Target, the DUF148 domain-containing protein of Ascaris lumbricoides: MIESLNEAISQSSLSTEAKDAFNHLDEIASDQSQTFGDEMQKIASYMQSLPDETRQEMHEFAVNTIKSAIHNDN

Starting design, a 77-residue minibinder: MSEEEIKEKYRELAKELEKMPFPSTEEERERVKERLIRLIKLALKLEDSSKDENEEEKDFIQYAFVFLLIAIARVSS

The predicted pose of the binder on its target:
């Protein structure tokens, strides 16, 4: 699943900045010794460092991707 | 039913998830996935109704969706 997400990101129309940001989040999420709360906090802290436009791109991509995944799991 | 009630339910369910480590067994993965799906459904309702929210609530929704995307992708592998 995470590999499929990374491929979807690579093939998307996201800006280079947004793609780089998702790659960084992949590194944050790779630490399996942390709790989900730790991960959420690291993601939020990292995203606060990004330009507003980049954060909005990531938000829209996440919403659209999640919506597609739910419909495909019918 | 109201946006405030939806946010409260999201926060309550998220608090339980936040204490959990990454799942190591298939049973734990299914439990986490079930909670993530519930959180996703709540977040989608907030997204549809959050047009007039202040900046703080917009940031909350942005971070929630990004987190949920990454989390569901990890536990569904």
């Amino acid at each position: 699943m995470i590999e499929s997400l990374n491929e979807a990101i690579s093939q998307s129309s996201l800006s280079t900045e947004a793609k780089d940001a998702f790659n960084h989040l992949d590194e944050i999420a790779s630490d399996q010794s942390q709790t989900f709360g730790d991960e959420m906090q690291k993601i939020a802290s990292y995203m606060q460092s990004l330009p507003d436009e980049t954060r909005q791109e990531m938000h829209e991509f996440a919403v659209n991707t999640i919506k597609s995944a739910i419909h495909n799991d019918n | 039913m109201s946006e405030e009630e939806i946010k409260e339910k999201y926060r309550e369910l998220a608090k339980e998830l936040e204490k959990m480590p990454f799942p190591s067994t298939e049973e734990e993965r299914e439990r986490v996935k079930e909670r993530l799906i519930r959180l996703i459904k709540l977040a989608l309702k907030l997204e549809d109704s959050s047009k007039d929210e202040n900046e703080e609530e917009k940031d909350f929704i942005q971070y929630a969706f990004v987190f949920l995307l990454i989390a569901i992708a990890r536990v569904s592998s």

The site is mostly helical. The binder's third helix lies along a nonpolar surface that includes the target's Leu5, Phe22, Met47, Met58 and Ile66. Its second helix reaches the target's Val63 and Lys67, while the end of its first helix and the following loop meet the target's Thr35, Phe36 and Gly37. All structures and binding effects described here are computed, not measured. Each variant makes its swaps in the incumbent, the best design so far, and is compared with it.

The first variant, Val66Tyr, replaces a valine that rests against the target's Met47 and Met58. It is computed to be strongly unfavorable. The tyrosine keeps both partners, adds His59 and hydrogen-bonds to the backbone of Arg55, but binder Met20 loses its backbone bond to target Phe36. The ring probably needs more room than this spot offers.

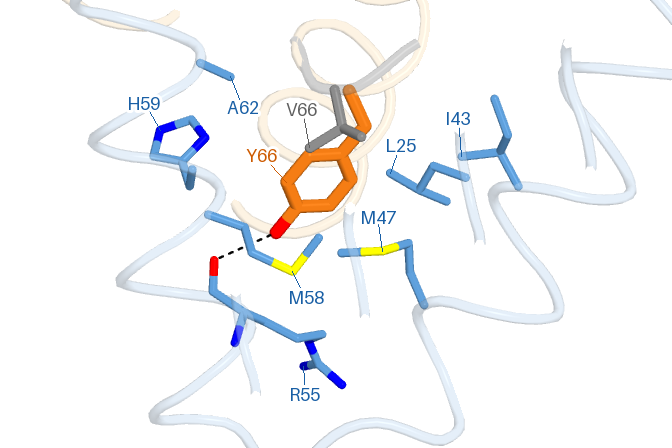
Val66Tyr near the target's Met47, Arg55, Met58 and His59, with the old side chain gray, the new one orange and target residues blue. Only one of the repeated predictions is pictured each time, with dashes for its possible hydrogen bonds; only those that persist from model to model count as bonds in the text.

Asp59Phe and Tyr63Ser come together. The aspartate has no steady partner, while the tyrosine lies on the target's Ala44, Met47 and Gln48. The pair is predicted to be helpful and enters the incumbent. Phe59 takes over that patch and also reaches target Arg55, as does binder Gln62, while Ser63 only grazes the surface. An aromatic ring may cover the patch better from position 59, though neither swap is tested alone.

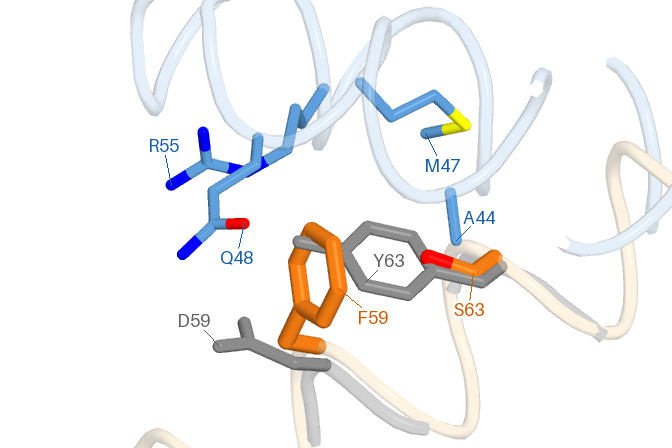
Asp59Phe and Tyr63Ser beside the target's Ala44, Met47, Gln48 and Arg55.

Pro21Arg changes a loop residue that lightly brushes the target's Gln34, Thr35 and Phe36. The swap is computed to be favorable and is carried forward. Arginine hydrogen-bonds to the backbone of target Ser33 and leans on Thr35, although binder Arg74 loses its salt bridge to target Glu39. The gain could come from the new contacts or from freeing the loop of proline's rigid ring.

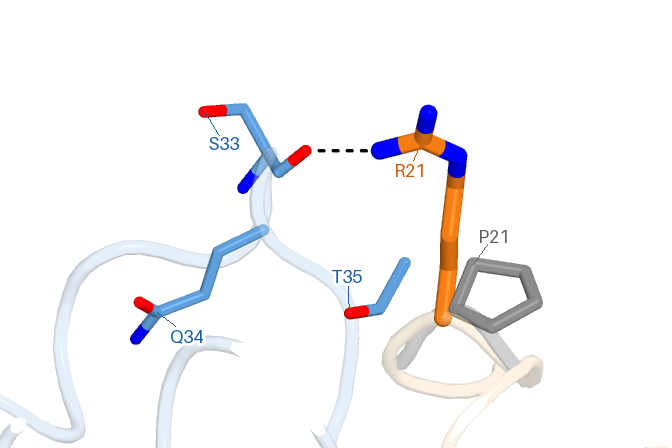
Pro21Arg with the target's Ser33, Gln34 and Thr35.

Next door, Met20Leu alters a residue whose backbone bonds to that of target Phe36. The swap is predicted to be harmless, but the incumbent stays. Leucine makes the same bond, as expected when only main-chain atoms take part.

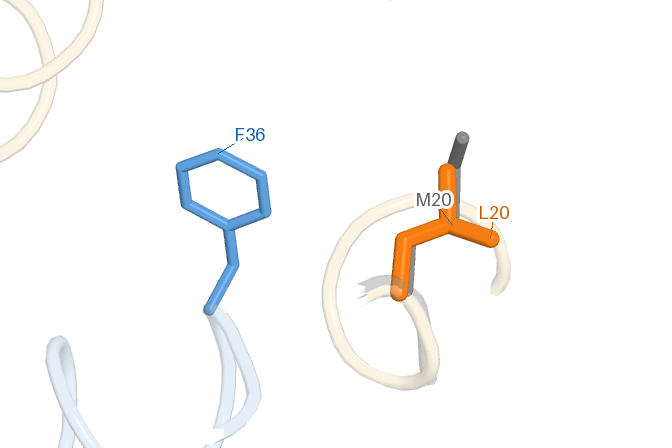
Met20Leu next to target Phe36.

Val32Ser and Ile70Leu replace side chains touching the target's Phe36 and Leu25, respectively. Together they are predicted to be very harmful. Ser32 has no lasting contact, and Leu70 shifts to target Ala29. Binder Leu17 also leaves Phe36, and binder Glu18 loses its backbone bonds to target Thr35 and Gly37. A polar serine plausibly loosens the nonpolar cradle around Phe36, but the leucine may share the blame.

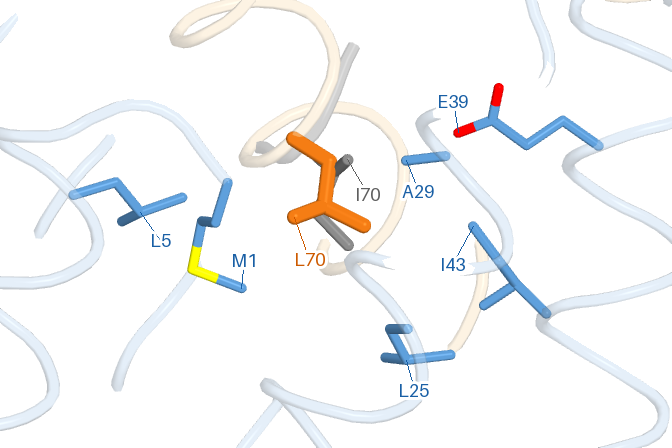
Ile70Leu among the target's Leu5, Leu25, Ala29 and Ile43.

Glu47Met removes a glutamate that hydrogen-bonds to target His59 and touches Val63. Predicted binding hardly moves, and the swap is set aside. Methionine keeps only the Val63 contact, so the hydrogen bond seems dispensable. Elsewhere, binder Asp48 loses a salt bridge to target Lys67, while binder Arg74 regains one to target Glu39.

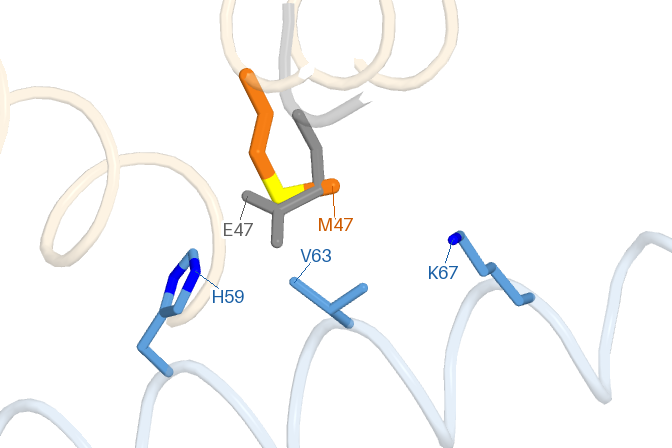
Glu47Met near the target's His59, Val63 and Lys67.

Leu69Met acts on a side chain nestled among the target's Leu5, Phe22, Phe61, Ala62, Thr65 and Ile66. It is computed to be neutral and is not adopted. Methionine meets the same residues, suggesting that this pocket accepts either nonpolar side chain of roughly this size.

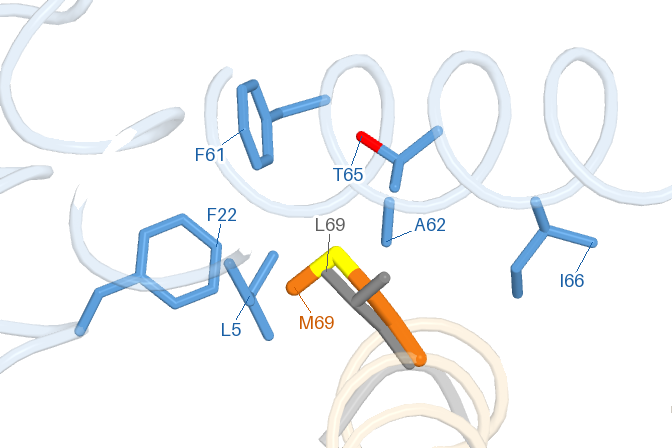
Leu69Met surrounded by the target's Leu5, Phe22, Phe61, Ala62, Thr65 and Ile66.

Met20Trp puts a large ring on the residue that pairs its backbone with target Phe36. The predicted effect is negligible, and methionine remains. Tryptophan preserves the bond and also lies against Phe36, an extra contact that apparently adds little.

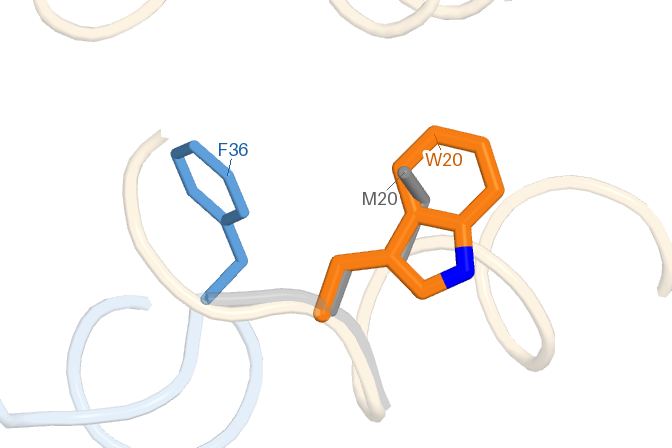
Met20Trp beside target Phe36.

Arg21Val is combined with Ala73Gly. The arginine touches the target's Ser33 and Thr35, and the alanine its Met1, Ile2 and Leu5. This variant is predicted to be harmless, without displacing the incumbent. Val21 keeps Thr35 but gives up the Ser33 bond, and Gly73 just skims Ile2. The earlier gain at position 21 may therefore owe more to touching Thr35, or to removing proline, than to that bond.

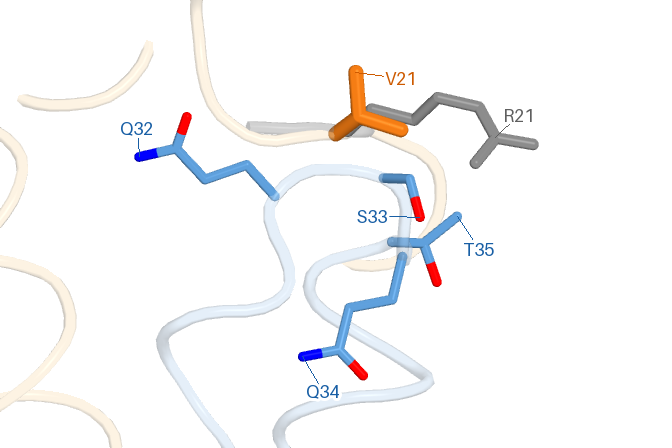
Arg21Val alongside target residues Gln32 to Thr35.

In Leu44Met with Ala71Tyr, the original leucine rests on target Lys67 and the alanine scarcely reaches Phe36. The combination is computed to be unfavorable. Met44 adds target Ile66, and Tyr71 contacts Ala29, Phe36 and Glu39, hydrogen-bonding to the last. However, binder Glu47, Phe67 and Ala73 each lose a partner, and binder Glu55 comes near the like-charged target Asp52. Added bulk may disturb the fit, though neither swap can be singled out.

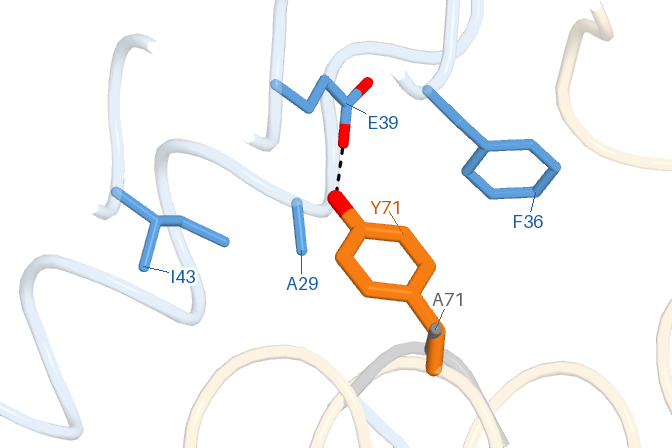
Ala71Tyr facing the target's Ala29, Phe36, Glu39 and Ile43.

Phe22Ile changes a binder loop residue that leans on target Gln32. No real change in binding is predicted, so phenylalanine stays. Isoleucine keeps Gln32, adds Gln34 and Phe36, and forms a backbone bond with Gln34, while binder Arg21 loses both its contacts. The loop seems to trade one grip for an equivalent one.

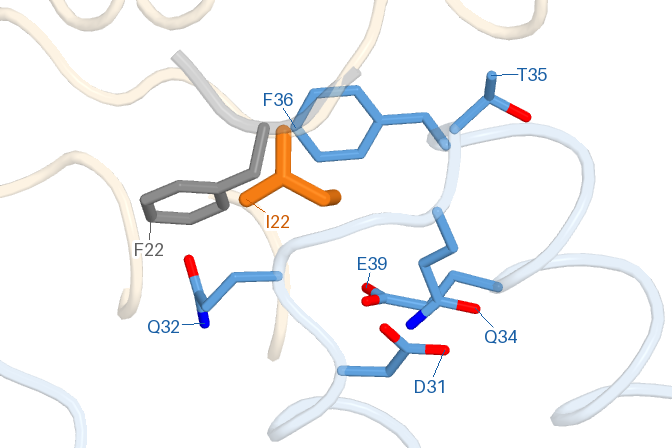
Phe22Ile with the target's Gln32, Gln34, Thr35 and Phe36.

Lys45Gln involves a second-helix lysine with no steady target partner. It is predicted to be harmless and is not kept. Glutamine finds no partner either, which likely explains the indifference.

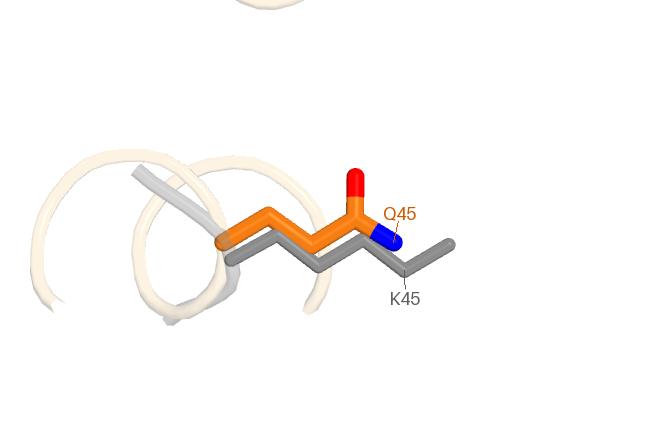
Lys45Gln, with no target residue close enough to be drawn.

On the same helix, Ile40Pro replaces a side chain that meets target Ile66. The computed effect is severely unfavorable. Proline still touches Ile66, but farther away binder Glu18 loses its bond to target Gly37, and binder Arg21 leaves target Ser33 and Thr35. Proline lacks the amide hydrogen that a helix needs, so it probably distorts the scaffold supporting those contacts.

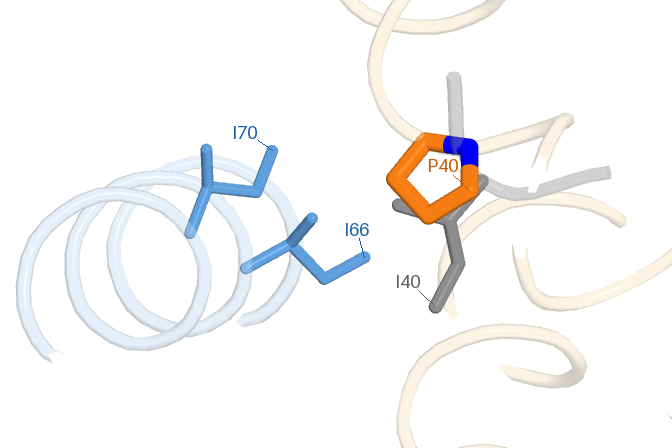
Ile40Pro near the target's Ile66 and Ile70.

Glu18Gly strips the side chain from a residue that touches the target's Gly37 and Met40 and bonds through its backbone to Thr35 and Gly37. The swap is predicted to be helpful and joins the incumbent. Both hydrogen bonds survive, binder Leu17 now reaches target Met40, and binder Ile40 reaches target Ile70. Glycine may let the helix end settle closer, while taking a charge away from a nonpolar surface.

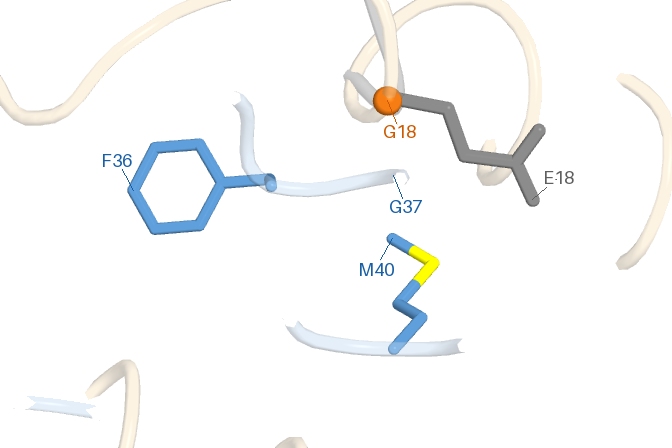
Glu18Gly beside the target's Phe36, Gly37 and Met40.

Val66Tyr returns, now with Val75Ile. Val66 still sits on the target's Met47 and Met58, while Val75 makes only glancing contact with Phe36. This pairing is predicted to be harmful. Tyr66 again extends to target Arg55 and His59, and Ile75 has no steady partner. Binder Gln62 loses its hold on Arg55, and binder Pro23 leaves target Phe36. Since the tyrosine fared badly alone, crowding at position 66 is the likelier cause.

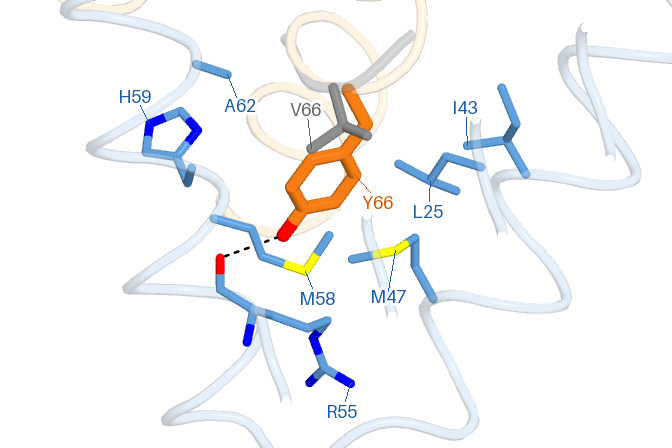
Val66Tyr among the target's Met47, Arg55, Met58 and His59.

Met20Leu is also repeated, now with Gly18 nearby and the methionine still backbone-bonded to target Phe36. Again the swap is computed to be neutral and is left out. The bond persists, supporting the view that this side chain matters little.

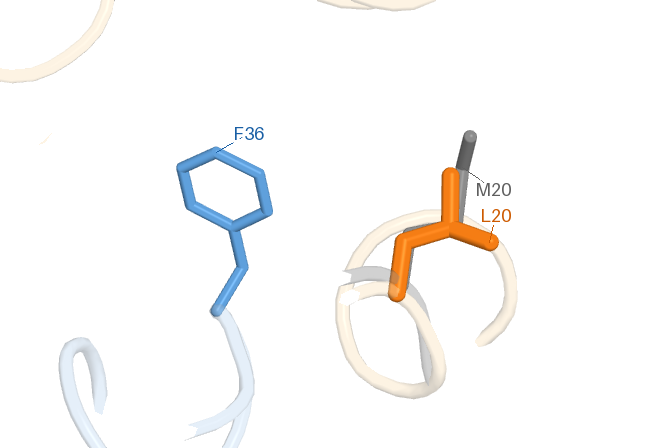
Met20Leu adjacent to target Phe36.

Glu47Gln and Ile61Leu change two neighbors of target His59: the glutamate hydrogen-bonds to it and touches Val63, and the isoleucine lies against it. The pair is predicted to be harmless, and the incumbent stands. Gln47 keeps the bond but leaves Val63, while Leu61 makes only faint contact with His59. Neither the charge nor the exact packing appears critical here.

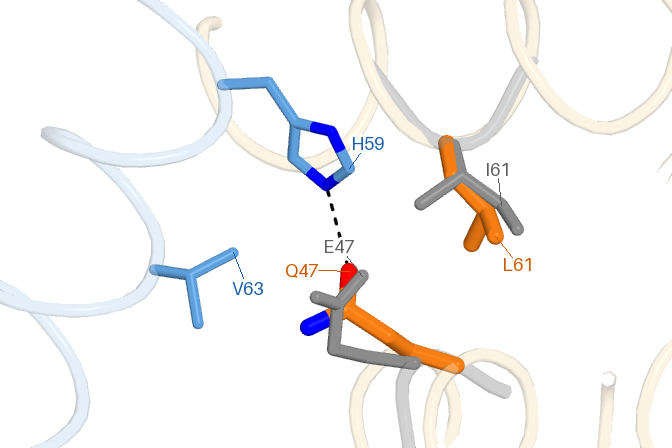
Glu47Gln and Ile61Leu with the target's His59 and Val63.

The best design overall carries Glu18Gly, Pro21Arg, Asp59Phe and Tyr63Ser. It is predicted to bind far better than the starting design, with a confidently modelled interface.

Final design: MSEEEIKEKYRELAKELGKMRFPSTEEERERVKERLIRLIKLALKLEDSSKDENEEEKFFIQSAFVFLLIAIARVSS

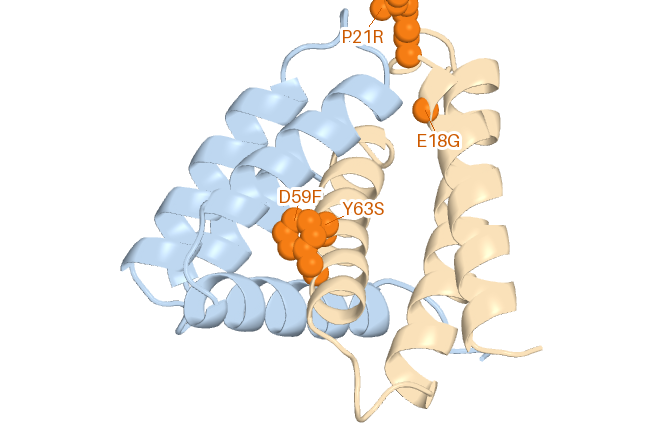
The whole final complex, with the target pale blue, the binder pale orange and side chains that differ from the start as orange spheres.

Against this target, the predictions favor a third helix whose nonpolar side chains fit the space available. That means a compact valine at binder position 66 against target Met47 and Met58, and leucine or methionine at 69 in the pocket by target Leu5 and Phe22. It also means phenylalanine at 59, paired with serine at 63, over target Ala44, Met47 and Gln48.

Around target Phe36, they favor keeping the nonpolar binder residues Leu17, Val32 and Phe67, although none is varied alone, along with the backbone bonds from positions 18 and 20. Glycine suits 18, arginine or probably valine suits 21, and positions 20, 22, 45 and 47 tolerate the swaps tried. They disfavor tyrosine at 66, proline at 40, serine at 32 with leucine at 70, and methionine at 44 with tyrosine at 71. Extra contacts at one position bring no predicted benefit when they come at the cost of the surrounding fit.